# Nanobody substitutions against a BLUF domain-containing protein

The target is a BLUF domain-containing protein from an unclassified Polynucleobacter.

Target sequence: MALQTTHPSSGPVGDTELVSLSYVSELKQPLETLELMQLVDLAIARNISLNITGVLSCEGNRFCQIIEGPAAAIETLWSSIKNDQRHYNIFTLGTKKIKQRAFANWSMRLIDSKKMATFNPKLKNGD

Starting nanobody, numbered sequentially along the chain: DVQLVESGGGLVQPGGSLRLSCAASGRTSRIGYMGWFRQAPGKEREFVVAISRRGVILDAVSLEGRFTISRDNAKNTVYLQINSLRPEDTAVYYCASHDPTGRYTSATSDSFAYWGQGTLVTVSS

Co-folded model of the target and the binder:
Amino acid sequence: MALQTTHPSSGPVGDTELVSLSYVSELKQPLETLELMQLVDLAIARNISLNITGVLSCEGNRFCQIIEGPAAAIETLWSSIKNDQRHYNIFTLGTKKIKQRAFANWSMRLIDSKKMATFNPKLKNGD
Amino acid sequence: DVQLVESGGGLVQPGGSLRLSCAASGRTSRIGYMGWFRQAPGKEREFVVAISRRGVILDAVSLEGRFTISRDNAKNTVYLQINSLRPEDTAVYYCASHDPTGRYTSATSDSFAYWGQGTLVTVSS
């Protein structure tokens, strides 16, 4: 990343450009209650520091997140998510540019899977 | 060195509501997640709901949204709003707190380090 660029830039996605990423995955083992609470609680702290917002659902071994934030932060977090050994069969439609956040008030919020499906029906179909 | 004091229990009619409170005091660094268990006569103590300092909430799946927890971190107090009370909700309700230096496992009584004295909720027809 160049330290000092002062002229207009027309790149496809900037470091501060707002993007959204959704994925589904399968947990290798179901999370116990306090494990899930801790996972969400730590995600809130991390997301505050990265200016990320989003929602998460976890029912049985099915795991799903939608995260929004600066493109660079989302890319870094996504790399960490892909390498997390607690889940597999990870499926995403990739990142999308967005004009405004859908979850601006939530650094991370746990929601049920029915509510999650209303935000991203394409991931419900798993293709 | 952590004390939990419940209040708000009592006798209510089916379909009624109650608001339980639990104030925590003492060594606040040992007060992590706070929540509620209940114990009906002749039954084991069962998990109801818990809340983190950041507002993460997990409840027992069978509660069907009738139980609402909130937390006031400035007062170290949690509240449990119980709506549409049924006779099967009759129990002693215990406030409990998870020590953040402990393990993060299932939501059983063994996972919670600190306990209140309990407050009785009776739902009678």
């Amino acid at each position: 990343m160049a330290l000092q660029t002062t002229h207009p830039s027309s790149g496809p996605v900037g470091d501060t450009e707002l993007v959204s990423l959704s994925y589904v995955s399968e947990l290798k083992q179901p999370l116990e209650t306090l494990e899930l609470m801790q996972l969400v609680d730590l995600a809130i702290a991390r997301n505050i520091s990265l200016n990320i917002t989003g929602v998460l659902s976890c029912e049985g071994n099915r795991f799903c997140q939608i995260i929004e934030g600066p493109a660079a932060a989302i890319e870094t977090l996504w790399s960490s998510i892909k390498n997390d050994q607690r889940h597999y069969n990870i499926f995403t439609l990739g990142t999308k540019k967005i004009k405004q956040r859908a979850f601006a008030n939530w650094s991370m919020r746990l929601i049920d899977s029915k509510k999650m499906a209303t935000f991203n029906p394409k991931l419900k179909n798993g293709d | 060195d952590v004390q939990l004091v419940e209040s708000g229990g009592g006798l209510v009619q089916p379909g009624g509501s109650l608001r339980l409170s639990c104030a925590a005091s003492g060594r606040t660094s040992r007060i992590g997640y706070m929540g509620w268990f209940r114990q009906a006569p002749g039954k084991e103590r069962e998990f109801v709901v818990a809340i983190s300092r950041r507002g993460v909430i997990l409840d027992a799946v069978s509660l069907e949204g009738r139980f609402t927890i909130s937390r006031d971190n400035a007062k170290n107090t949690v509240y449990l709003q119980i709506n549409s009370l049924r006779p099967e909700d009759t129990a002693v309700y215990y406030c409990a707190s998870h020590d953040p230096t402990g393990r993060y496992t299932s939501a059983t009584s063994d996972s919670f380090a600190y306990w209140g004295q309990g407050t009785l909720v009776t739902v009678s027809s």

All structures and binding outcomes here are computed rather than measured.

## The three binding loops

Problem 1. What does T105G, in the binder's CDR3 loop, do?

Solution. T105G is predicted to bind better and becomes the current lead. Glycine keeps threonine's backbone hydrogen bond to target Leu34, which needs no side chain. Binder Tyr33 gains packing against target Gln38, while binder Leu58 loses target Leu36 and Leu110. Glycine may let the loop settle more comfortably.

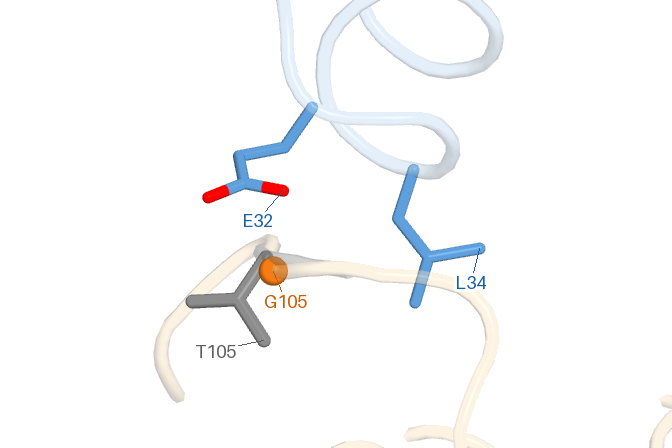
T105G near target Glu32 and Leu34, with the old side chain gray, the new residue orange and the target blue. Throughout, dashed lines are the polar contacts of just the one model drawn; the discussion ignores those that don't recur across predictions.

Problem 2. How does Y33K/R54H, spanning CDR1 and CDR2, compare?

Solution. It ranks about level, leaving the lead unchanged. Lys33 gives up tyrosine's contact with target Leu34 and hydrogen-bonds to Gln38's side chain instead of its backbone. His54 trades arginine's salt bridge with target Asp41 for hydrogen bonds.

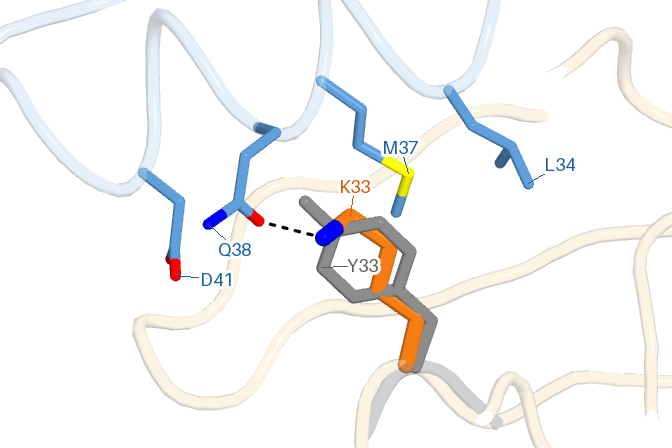
Y33K beside target Leu34, Met37, Gln38 and Asp41.

Problem 3. What happens with R54H alone?

Solution. It scores far below the current lead. Histidine still lies against target Asp41, Ile44 and Ala45, but hydrogen bonds replace the salt bridge. Binder His98 and Ala107 also lose target Leu34 and Thr33, respectively. By comparison, Y33K appears to offset this cost in trial 2.

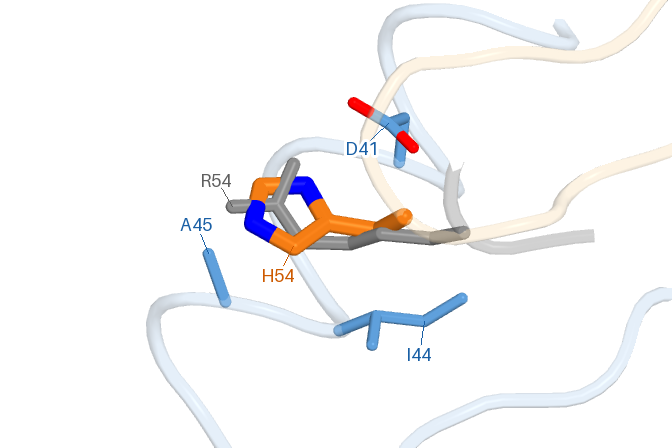
R54H beside target Asp41, Ile44 and Ala45.

Problem 4. How does R54I/G105M, in CDR2 and CDR3, fare?

Solution. The predicted loss is large, and the binder cannot be placed reliably. Isoleucine cannot form arginine's salt bridge with target Asp41, and methionine adds bulk near target Leu34. Either could be responsible.

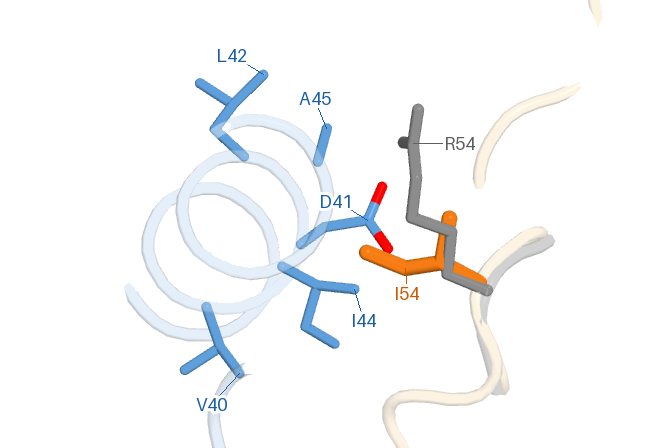
R54I overlaid on the earlier pose, near target Asp41, Ile44 and Ala45.

Problem 5. What follows from Y104K/G105K in CDR3?

Solution. The pair ranks far lower, with no dependable model of the complex. In the lead, Tyr104 rests against target Leu34, Glu35 and Gln38. Losing that ring or crowding position 105 may outweigh any attraction between the lysines and nearby target glutamates.

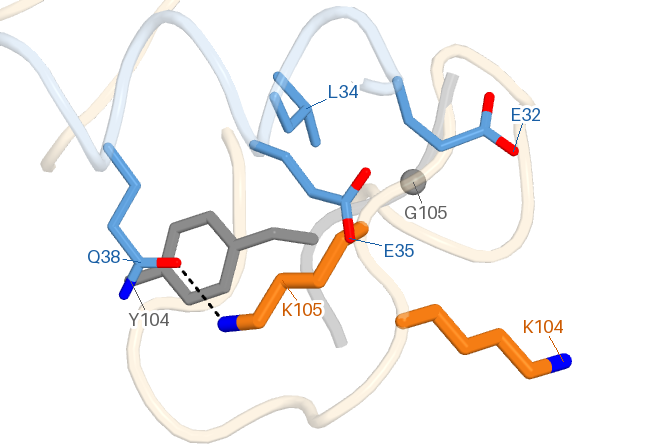
Y104K/G105K near target Glu32, Leu34, Glu35 and Gln38.

Problem 6. Does R30S, in CDR1, change the prediction?

Solution. R30S is predicted to bind worse. Neither arginine nor serine touches the target consistently, so the contacts do not explain the result.

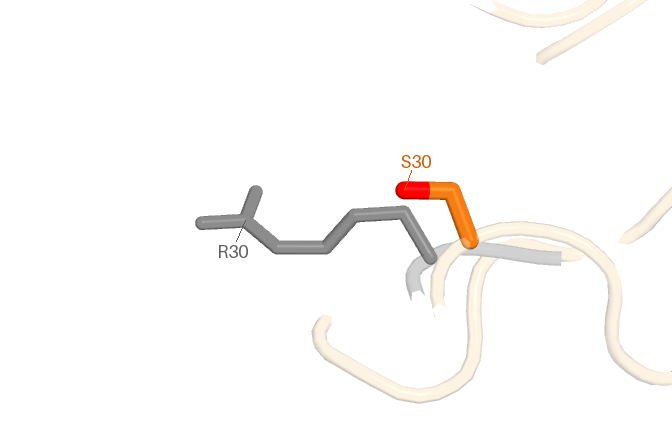
R30S, with no target residue close enough to draw.

## Around target Leu34 and Asp41

Problem 7. What is the effect of Y104W in CDR3?

Solution. It brings a large predicted loss and an uncertain binding geometry. Tryptophan is aromatic too, but its larger ring system may not fit where tyrosine meets target Leu34, Glu35 and Gln38.

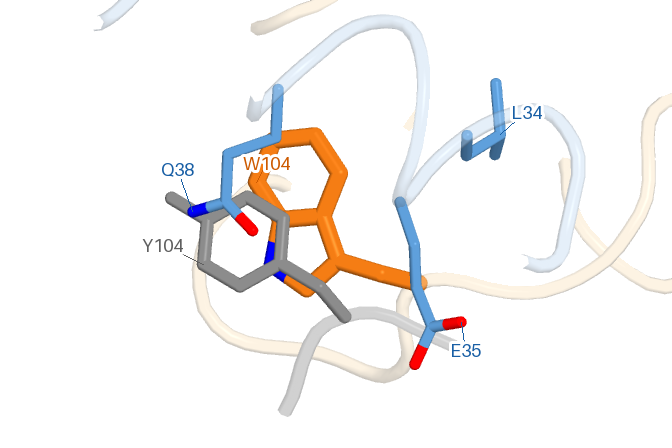
Y104W beside target Leu34, Glu35 and Gln38.

Problem 8. Where does G105I rank?

Solution. It ranks far below the current lead, without a reliable placement. Isoleucine is larger and less polar than the original threonine, and may obstruct the backbone's approach to target Leu34.

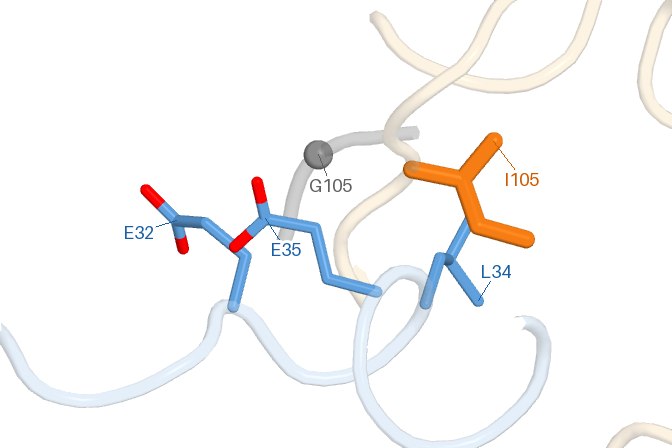
G105I overlaid on the earlier pose, near target Glu32, Leu34 and Glu35.

Problem 9. How does S52F, in CDR2, fare?

Solution. S52F is predicted to bind far worse, and its contacts are uncertain. Phenylalanine lacks the hydroxyl with which serine hydrogen-bonds to target Asp41, and its ring probably crowds the site.

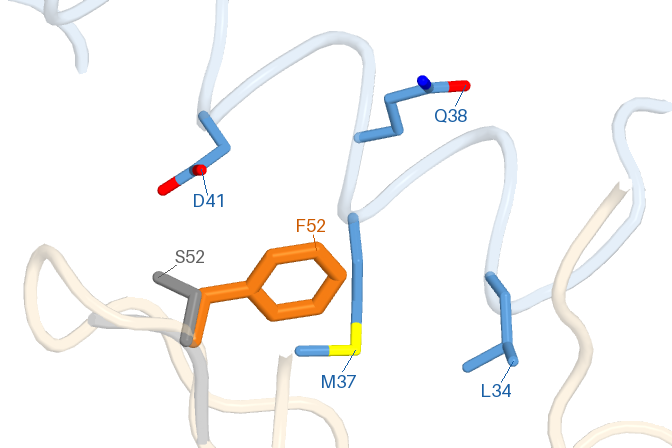
S52F overlaid on the earlier pose, near target Met37, Gln38 and Asp41.

Problem 10. What does G105F do?

Solution. It scores far below the lead and yields no trustworthy arrangement. As with isoleucine, a bulky side chain seems ill suited where the binder's backbone bonds to target Leu34.

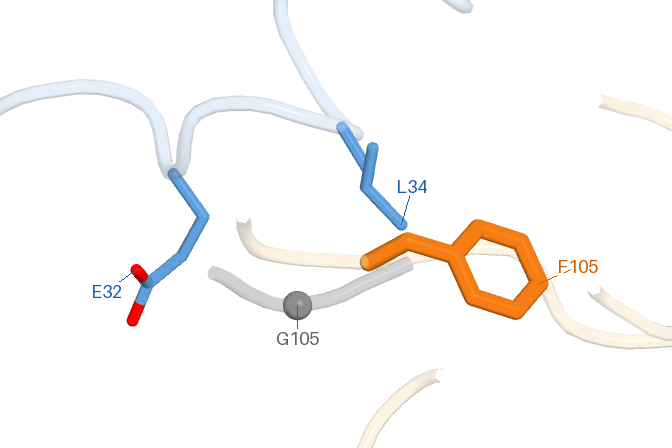
G105F overlaid on the earlier pose, near target Glu32 and Leu34.

Problem 11. How does V56L/Y104R, in CDR2 and CDR3, compare?

Solution. It ranks far lower, with its position on the target unresolved. Leucine enlarges a side chain that sits against target Val40 and Asp41, while arginine replaces Tyr104's packing ring with a flexible, charged chain. The trial cannot separate these effects.

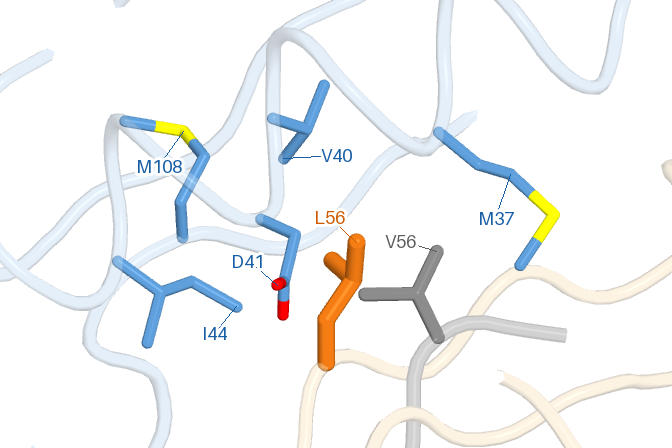
V56L near target Met37, Val40, Asp41 and Ile44.

Problem 12. What comes of F112Y in CDR3?

Solution. The result is a large predicted loss, with no reliable structure. Phe112 contacts target Leu34, and tyrosine adds only a hydroxyl. Burying that polar group beside a hydrophobic residue may be costly.

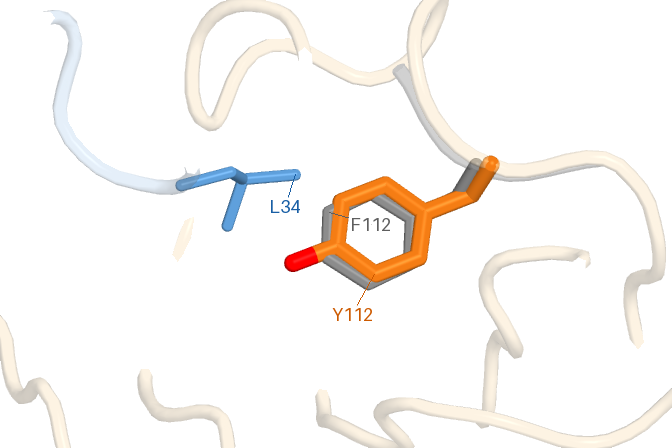
F112Y overlaid on the earlier pose, beside target Leu34.

Problem 13. Where does Y104F/G105N rank?

Solution. It ranks far lower, and the new contacts cannot be trusted. Position 104 keeps its ring but loses its hydroxyl, while position 105 gains a polar side chain near target Leu34. Whether the hydroxyl itself matters remains open.

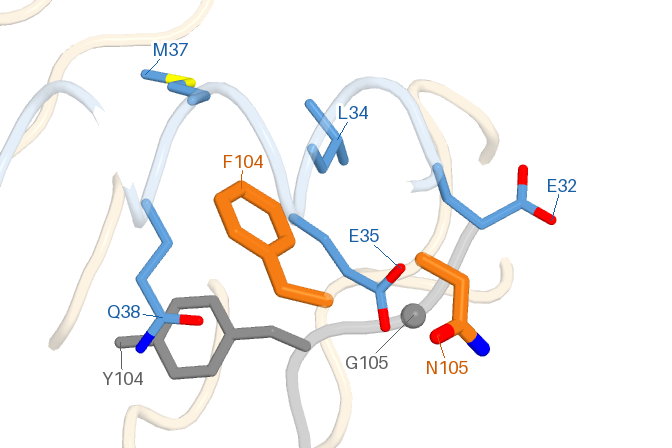
Y104F/G105N near target Glu32, Leu34, Glu35 and Gln38.

## CDR2 and its neighboring loops

Problem 14. How does I51Q/Y104R fare?

Solution. It is predicted to bind far worse, with no settled placement. Ile51, in CDR2, only grazes target Met37, whereas Tyr104 packs more broadly. Y104R, shared with trial 11, is a plausible cause, but glutamine could also disturb CDR2.

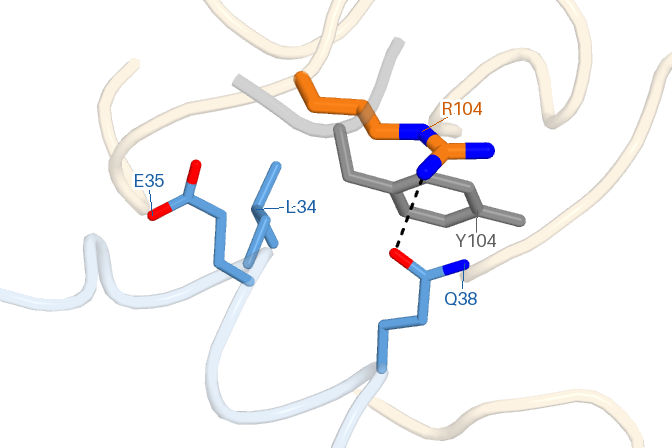
Y104R beside target Leu34, Glu35 and Gln38.

Problem 15. What does V56R/L58Y, within CDR2, do?

Solution. It scores far below the current lead, and the modelled complex is unreliable. In the lead, Val56 meets target Val40 and Asp41, and Leu58 meets target Thr33 and Met37. Larger, more polar replacements may fit this partly hydrophobic surface poorly.

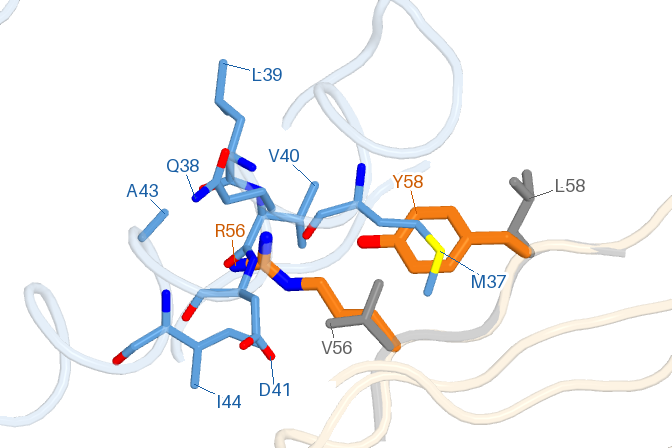
V56R/L58Y overlaid on the earlier pose, near target Met37, Val40 and Asp41.

Problem 16. How does Y33I/R54H, in CDR1 and CDR2, compare?

Solution. It ranks higher and becomes the current lead, retaining T105G. Ile33 keeps tyrosine's packing against target Leu34 and Met37 but gives up Gln38. His54 replaces the salt bridge to target Asp41 with side-chain and backbone hydrogen bonds. That aspartate also gains packing from binder Ser52 and a hydrogen bond from binder Arg53's backbone, while binder Val56 reaches target Met37.

Only Y33I separates this design from trial 3, so isoleucine is strongly favored over tyrosine when His54 is present. Since lysine also compensates, removing the ring may let CDR2 settle around target Asp41. Y33I alone is untested.

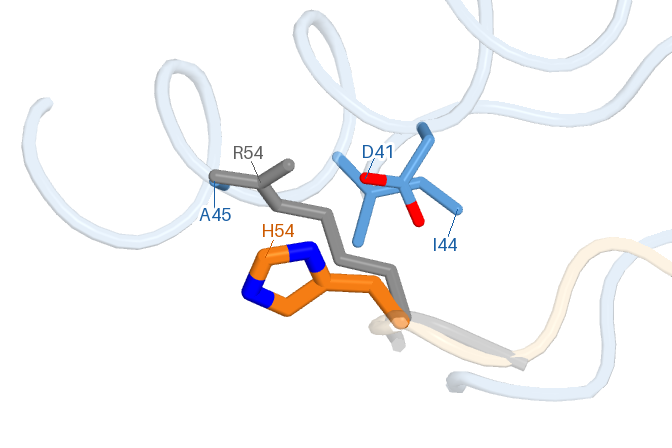
R54H near target Asp41, Ile44 and Ala45, with the old binder laid onto the new pose.

Problem 17. What follows from S52G/G105L, in CDR2 and CDR3?

Solution. The predicted loss is large. Gly52 loses serine's hydrogen bond and only brushes target Met37 and Asp41. Leu105 keeps the backbone bond to target Leu34 and adds packing against Glu32 and Glu35. However, the binder shifts, and its Tyr104 loses target Leu34, Glu35 and Gln38. The new contacts apparently do not repay those lost, though neither substitution is isolated.

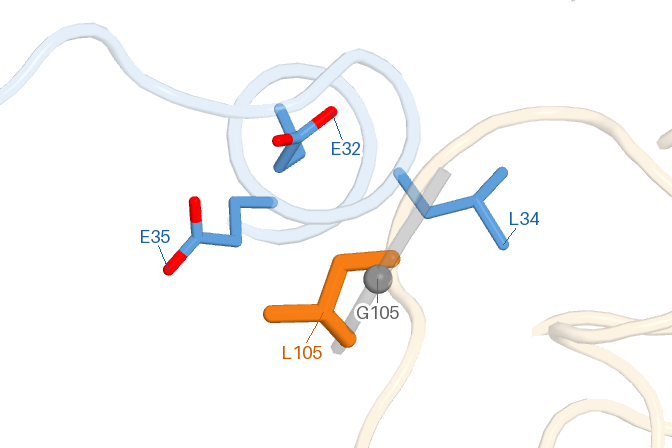
G105L beside target Glu32, Leu34 and Glu35.

## The whole interface

The best design is Y33I/R54H/T105G, from trial 16. It is predicted to bind far better than the starting nanobody, and its interface is modelled with confidence.

Final sequence: DVQLVESGGGLVQPGGSLRLSCAASGRTSRIGIMGWFRQAPGKEREFVVAISRHGVILDAVSLEGRFTISRDNAKNTVYLQINSLRPEDTAVYYCASHDPTGRYGSATSDSFAYWGQGTLVTVSS

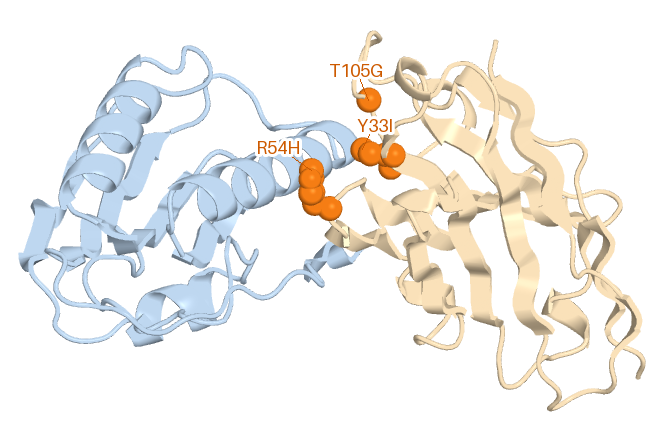
The final complex, with the target pale blue, the binder pale orange and side chains that differ from the start as orange spheres.

The predictions favor a binder that holds the target helix at Leu34, Met37 and Asp41. At the hydrophobic end, binder Ile33, His98, Tyr104 and Phe112 surround target Leu34, and Gly105 bonds to its backbone. The aliphatic side chains of binder Ile33, Val56 and Leu58 cover target Met37. Target Asp41 is best served by polar partners: a small hydrogen-bonding serine at binder position 52, and histidine at 54 paired with isoleucine at 33.

The predictions disfavor bulky residues at binder positions 52 and 105, tryptophan at 104, tyrosine at 112, serine at 30, and His54 alongside Tyr33. Positive charge at 104 and larger residues at 56 or 58 also look unfavorable, though that evidence comes only from paired substitutions.